Designing a minibinder against ribosomal protein uL23

The target is uL23, a protein of the large ribosomal subunit, from the Patescibacteria group. The binder is a helical miniprotein of 86 residues. Every structure and binding effect here is computed, and none is measured.

Target sequence: MDHNQIIVKPVITEKATALVEKNKYAFRVFLKATRSEVKKAIEKIYKVKVLKVNFIMVKSRKRRRGRVSGFSARWKKAIVTLKKGDKIEVFEGV

Starting binder: NKKIIRELIGLYKEAKKLAKRDPNARILMQLIFFAIILVRGGPDEDDIQKLLKRIKKHFKKAKKQGDKEVAKIAKQVYKALMKVLQ

Predicted starting complex, target first:
């Protein structure tokens, strides 16, 4: 599986932002992704060392589609702990 | 979206310069980082709106505290992200 397909998007809540002070980053990941796959993807994409990956299964919020309410599929949150001193930074370039 | 991403990277670097001494700049730096990743990954309008709300809140906090440099950068980030919705 492509590394970019494993990491869907960052989690941008206030709680997730606060975790960065503890060198932890929250991402939405592919539902079937393993901890090893997430570790490898983050290390390759962001050039950091990952010490630990914890998963949280998140229920989707209620969604409206036409006249019927229902829940969408669950999604998986990965809490990625980095080596002390490493930070996820953006790189210059296209 | 490549131009918007380049603009956000520039704003990230400005915030990073202030972050050593200013916790408001450190928070803003992280919000800009999230914006860049979100825009690169094919942004969902709901996620952009959530991030805009967070940036607006941070702008108001910085302005209330008299933190003109962080407030200026936050305003520029907000404007750049609004371009993604258009």
């Amino acid at each position: 599986m492509d590394h970019n397909q494993i990491i869907v998007k960052p989690v941008i809540t206030e709680k997730a932002t606060a975790l960065v002070e503890k060198n932890k980053y929250a991402f939405r990941v592919f539902l079937k992704a393993t901890r090893s796959e997430v570790k490898k993807a983050i290390e390759k994409i962001y050039k950091v060392k990952v010490l630990k990956v914890n998963f949280i299964m998140v229920k989707s919020r209620k969604r409206r589609r036409g006249r019927v309410s229902g829940f969408s599929a669950r999604w998986k949150k990965a809490i990625v702990t980095l080596k002390k001193g490493d930070k996820i930074e953006v790189f210059e370039g296209v | 979206n490549k131009k918007i991403i380049r603009e956000l990277i520039g704003l990230y670097k400005e915030a990073k310069k202030l972050a050593k001494r200013d916790p408001n700049a450190r928070i803003l730096m992280q919000l800009i980082f999230f914006a860049i990743i979100l825009v690169r990954g094919g942004p969902d309008e709901d996620d952009i709106q959530k991030l805009l709300k967070r940036i607006k809140k941070h702008f108001k906090k910085a302005k209330k505290q008299g933190d003109k440099e962080v407030a200026k950068i936050a305003k520029q980030v907000y404007k750049a992200l609004m371009k993604v919705l258009q």

The site comprises the target's stretch from Val8 to Glu21, its tail from Lys87 to Val94, and Tyr25 and Tyr46. It mixes greasy side chains such as Pro10, Ile12, Ile88 and Val90 with charged ones such as Lys9, Glu14 and Glu89. The binder meets it mainly with helix 2, flanked by helices 1 and 3. Each variant is built on the best design so far, which I call the template, and edits always refer to the binder.

Carrying F33L, the binder is predicted to attach more firmly. In helix 2, Phe33 lies against the target's Ile88 and Val90. Leucine keeps both and adds Glu89, while the binder's Leu38 reaches the target's Lys9. The smaller side chain may let the helix seat better. Leu33 enters the template.

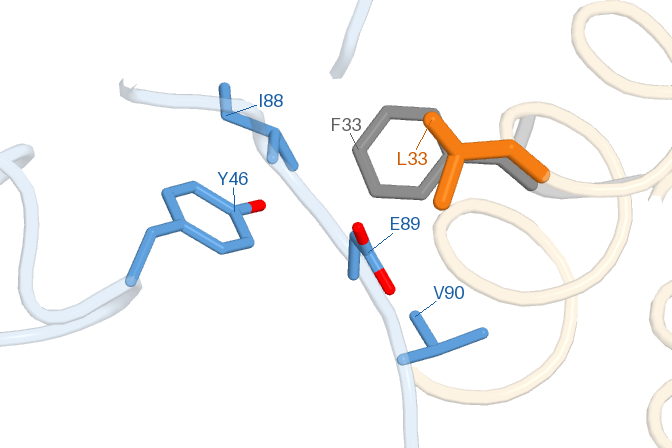
F33L beside the target's Ile88, Glu89 and Val90, with the old side chain gray, the new one orange and target residues blue. Only one of the repeated predictions is pictured each time, with dashes for its possible hydrogen bonds; a bond that most other predictions lack is treated as absent in the text.

Applied to the template, F34R/L38W/R54S strongly disfavors binding in the prediction. All three original residues touch the target's Ile12, and the variant has no reliable pose from which to read new contacts. A charge and a bulky ring beside that greasy spot could be disruptive, but I can't separate the three edits. The template stays.

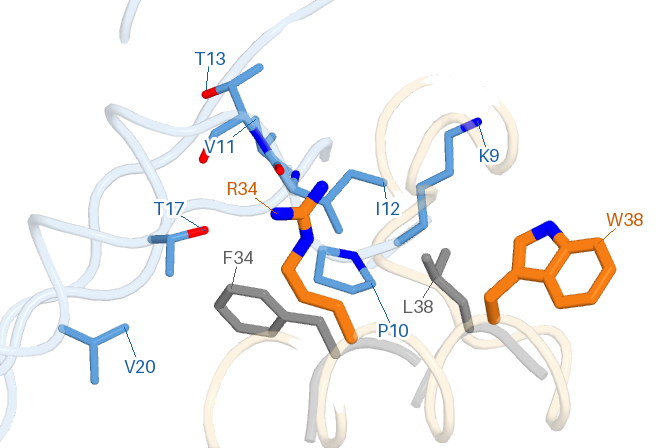
F34R and L38W, laid onto the earlier pose, near the target's Pro10, Ile12 and Thr17.

My read on R54L is a probable gain in predicted affinity. From helix 3, Arg54 hydrogen-bonds to the target's Thr17 and to the backbone of Ile12 and Thr13. Leucine gives up those bonds and lies along Ile12, Thr13 and Glu14. Elsewhere, the binder's Asp44 gains a salt bridge with the target's Lys9, while Leu38 loses some packing. Perhaps arginine's bonds don't repay the cost of stripping water from its charge. Leu54 is kept.

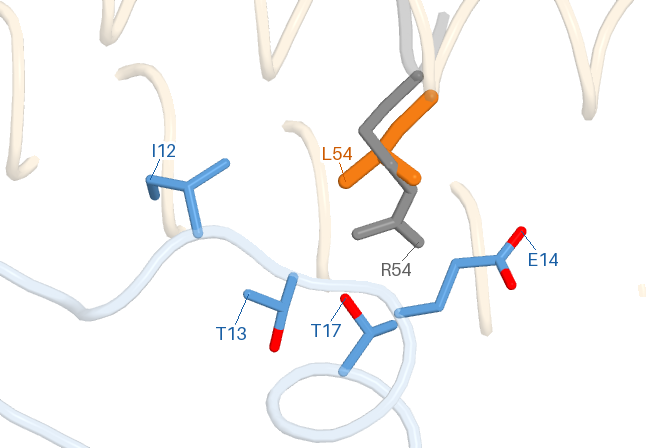
R54L beside the target's Ile12, Thr13, Glu14 and Thr17.

With Q30W in place, the modelled binder appears to match the template. Gln30 in helix 2 touches the target's Val20. Tryptophan does too, and adds a hydrogen bond to Glu21. The extra bulk and bond bring no evident benefit, so glutamine stays.

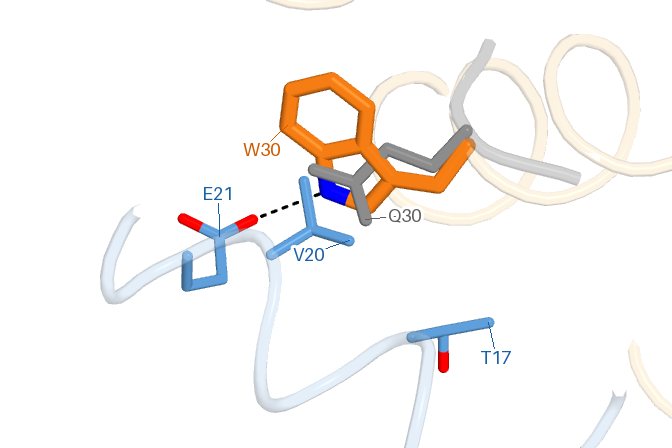
Q30W near the target's Thr17, Val20 and Glu21.

For the binder carrying F34I, predicted association is on par with the template. Phe34 spreads from helix 2 over the target's Ile12, Ala16, Thr17 and Val20. Isoleucine touches Pro10 and Thr17, while the binder's Leu38 and Asp47 move onto Ile12. It looks like an even trade, and the template is unchanged.

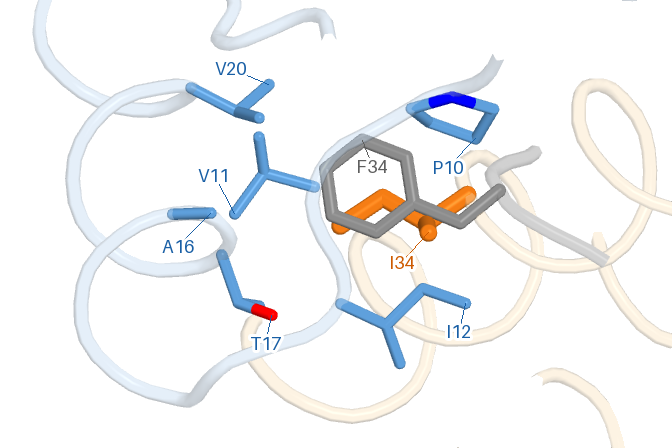
F34I among the target's Pro10, Ile12, Ala16, Thr17 and Val20.

When R6K/I27M is introduced, computed binding is left essentially unchanged. Neither arginine nor lysine at binder position 6 makes steady contact in this comparison. At position 27, methionine rests on the target's Thr17, which isoleucine only grazes. Both positions seem peripheral, and neither edit is kept.

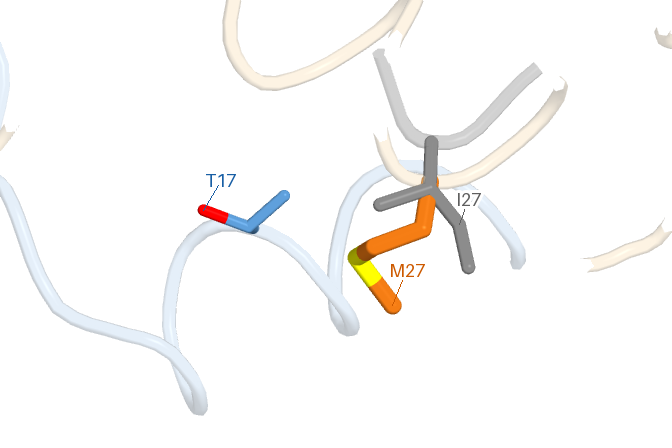
I27M next to the target's Thr17.

Carrying F34I/G41V, the binder is expected to hold the target more firmly. Ile34 makes the same trade as before. Gly41 in helix 2 has no steady contact, whereas valine leans on the target's Lys9, presumably along its hydrocarbon stem. Since F34I alone is neutral, the gain points to Val41, at least alongside Ile34. Both join the template.

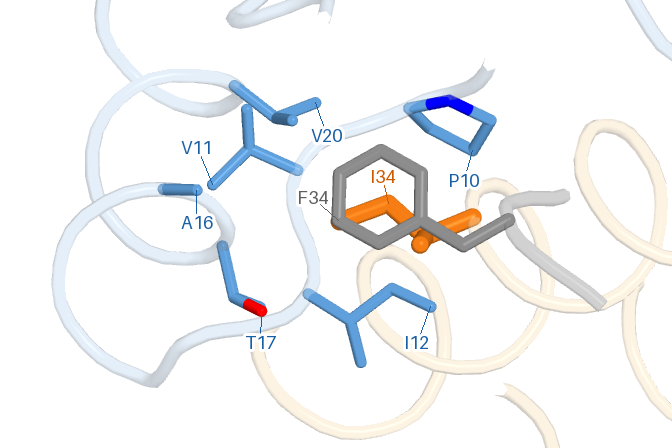
F34I, from the F34I/G41V variant, near the target's Pro10, Ile12 and Thr17.

Applied to this template, Q30A is predicted to favor binding. Gln30 now touches the target's Val20 and Glu21, and alanine keeps only Val20. The contacts don't explain the gain, though alanine suits a helix and has no flexible polar arm to immobilize. Ala30 is carried forward.

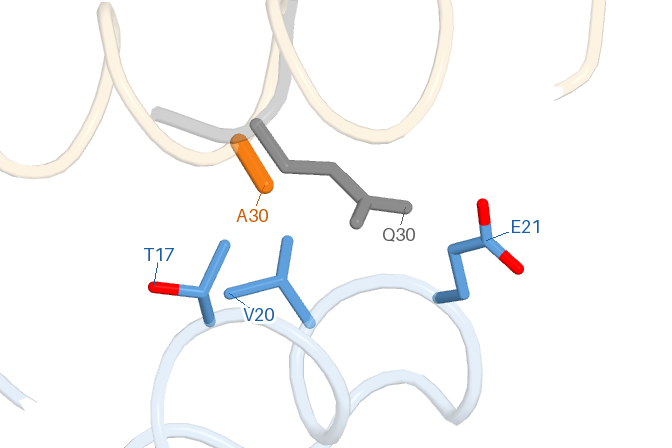
Q30A near the target's Val20 and Glu21.

I read L31F/L33N/I34V as a large loss in predicted affinity. In helix 2, Phe31 keeps leucine's contact with the target's Thr17, while Val34 retains Pro10 but loses Thr17. Asn33 exchanges leucine's packing against Tyr25 and Ile88 for a hydrogen bond to the Ile88 backbone. The binder's Arg26 also loses its salt bridge with the target's Glu21. I suspect the thinner hydrophobic core, though no single edit is isolated. All three are dropped.

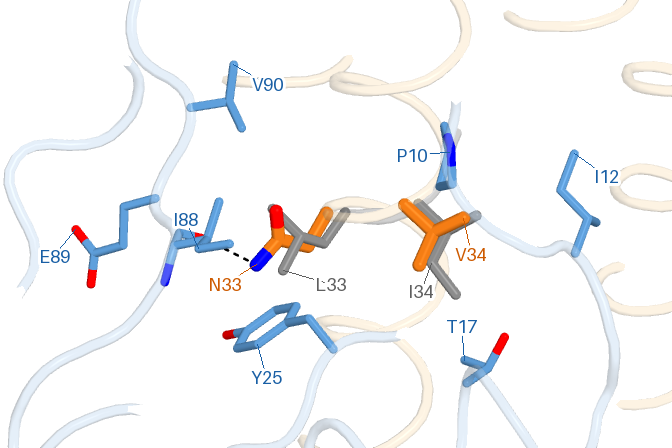
L33N and I34V near the target's Pro10, Thr17, Tyr25 and Ile88.

With I5M in place, the binder appears to equal the template in the model. This helix 1 position has no steady target contact with either side chain, which fits the lack of change. Ile5 stays.

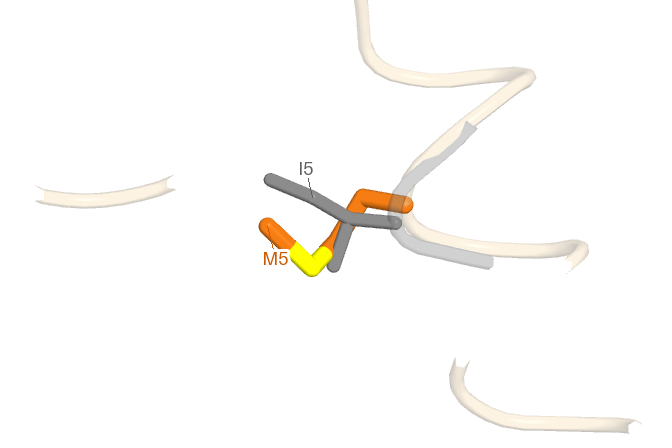
I5M, with no target residue close enough to be drawn.

For the binder carrying K2M/L54N, computed association is level with the template. Met2 brushes the target's Glu92, where lysine has no steady contact. Asn54 only skims Ile12, Thr13 and Glu14, which leucine lies against. Unless the edits offset each other, position 54 doesn't strictly need a hydrophobic residue. Neither is adopted.

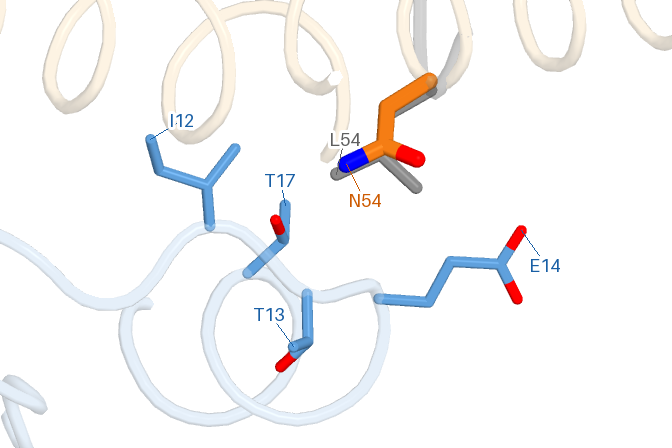
L54N beside the target's Ile12, Thr13 and Glu14.

When I36Q/L38T/D44T is introduced, predicted binding improves. In helix 2, Gln36 preserves isoleucine's contact with the target's Val90 and adds a hydrogen bond to the Phe91 backbone. Thr38 keeps Ile12 but lets go of Pro10. In the following loop, Thr44 grazes Lys9, as aspartate does in the template. An amide suits the exposed backbone of a tail, but the credit belongs to the set, and all three enter the template.

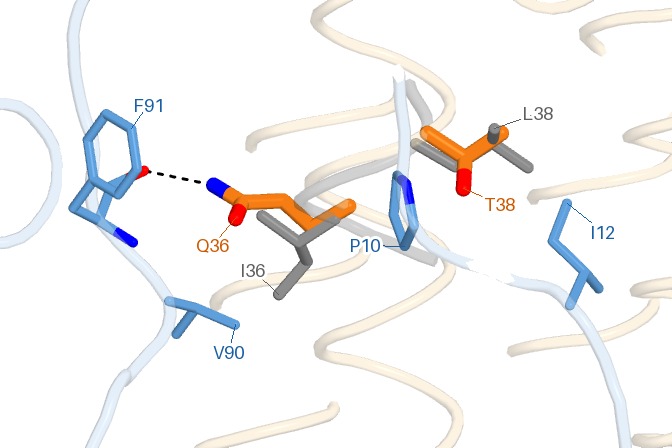
L38T and I36Q near the target's Pro10, Ile12, Val90 and Phe91.

Carrying D47L, the binder is predicted to attach far less firmly. Asp47 in helix 3 touches the target's Lys9 and Ile12 and forms a salt bridge with the lysine. Leucine keeps the packing but cannot pair with the charge. The interface also shifts, and the binder's Ile9 and Tyr12 leave the target's Val90. I infer that the salt bridge anchors the pose. Asp47 stays.

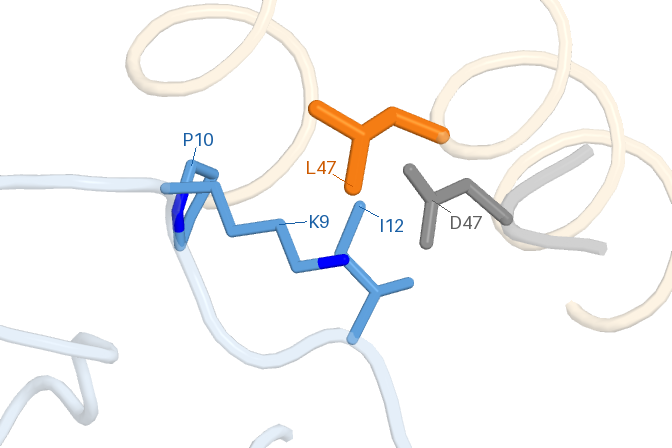
D47L beside the target's Lys9, Pro10 and Ile12.

Applied to the template, V41T/L51F disfavors binding in the model. Thr41 only brushes the target's Val8 and Lys9, losing valine's closer fit to the lysine. In helix 3, Phe51 touches the target's Ile12 as leucine does, but the binder's Thr38 loses that contact. Either the new hydroxyl or crowding by the ring could be responsible. Neither edit is kept.

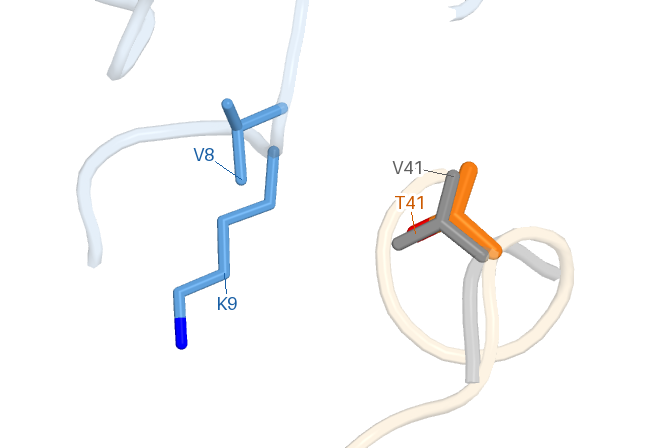
V41T near the target's Val8 and Lys9.

My read on R40K is probably no real difference in predicted affinity. Arg40 in helix 2 lies against the target's Phe91 and hydrogen-bonds to the backbone of Phe91 and Gly93. Lysine bonds to the Val94 backbone instead, and the binder's Gln36 loses its bond to Phe91. The tail seems to accept more than one bonding arrangement. Arg40 remains.

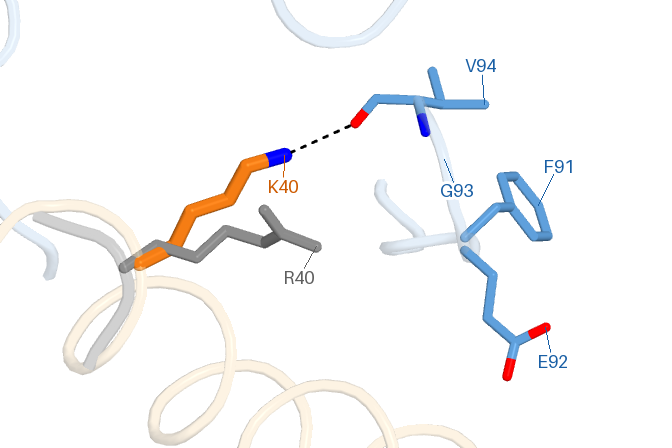
R40K near the target's Phe91, Gly93 and Val94.

With A30E/L54M in place, the modelled binder appears to underperform the template. Met54 touches the same target residues as leucine. Glu30 keeps Val20 and bonds to the Glu21 backbone, but brings its negative charge close to that glutamate's own, and the binder's Arg26 loses its packing there. Repulsion is my guess, though the edits aren't separated. Both are dropped.

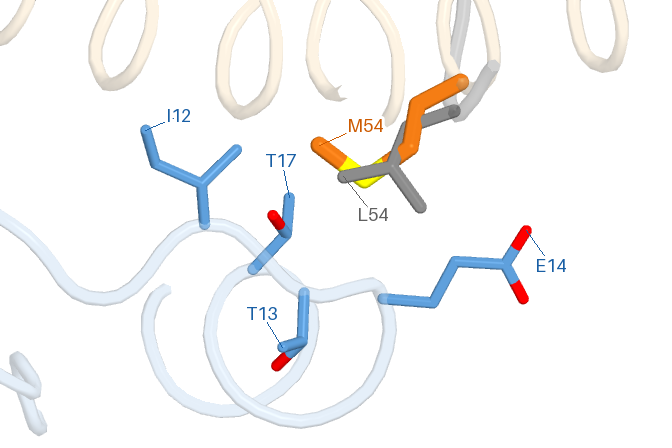
L54M beside the target's Ile12, Thr13 and Glu14.

The best design overall carries Q30A/F33L/F34I/I36Q/L38T/G41V/D44T/R54L. It is predicted to bind far better than the starting binder, with a confidently modelled interface.

Final binder: NKKIIRELIGLYKEAKKLAKRDPNARILMALILIAQITVRVGPTEDDIQKLLKLIKKHFKKAKKQGDKEVAKIAKQVYKALMKVLQ

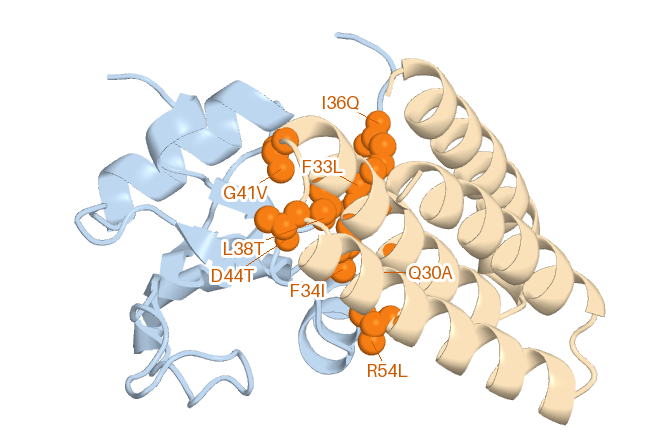
The final complex, with the target pale blue, the binder pale orange and side chains that differ from the start as orange spheres.

For this target, the predictions favor a core of medium-sized hydrophobic side chains on binder helix 2. Leu33 covers the target's Tyr25 and Ile88 to Val90, and Ile37 meets Pro10 and Tyr46. Isoleucine or phenylalanine serves at 34, beside the target's Thr17. The target's Lys9 is best met by an acid at binder position 47, the clearest single requirement, with valine alongside at 41. Around the target's Ile12, the binder does well with Thr38, Leu51 and an uncharged residue such as leucine at 54.

At the edges, the models favor a small alanine at binder position 30 and accommodate hydrogen-bond donors facing the tail's backbone, with glutamine at 36 and arginine or lysine at 40. The binder's Lys16, Arg26 and Lys57 pair with the target's Glu89, Glu21 and Glu14, though these pairs are untested. Above all, the predictions argue against losing the charge on Asp47. Less certainly, since those edits come in groups, they discourage polar or charged residues at 33 and 34, threonine at 41, bulky rings at 38 and 51, and an acid at 30 facing the target's Glu21.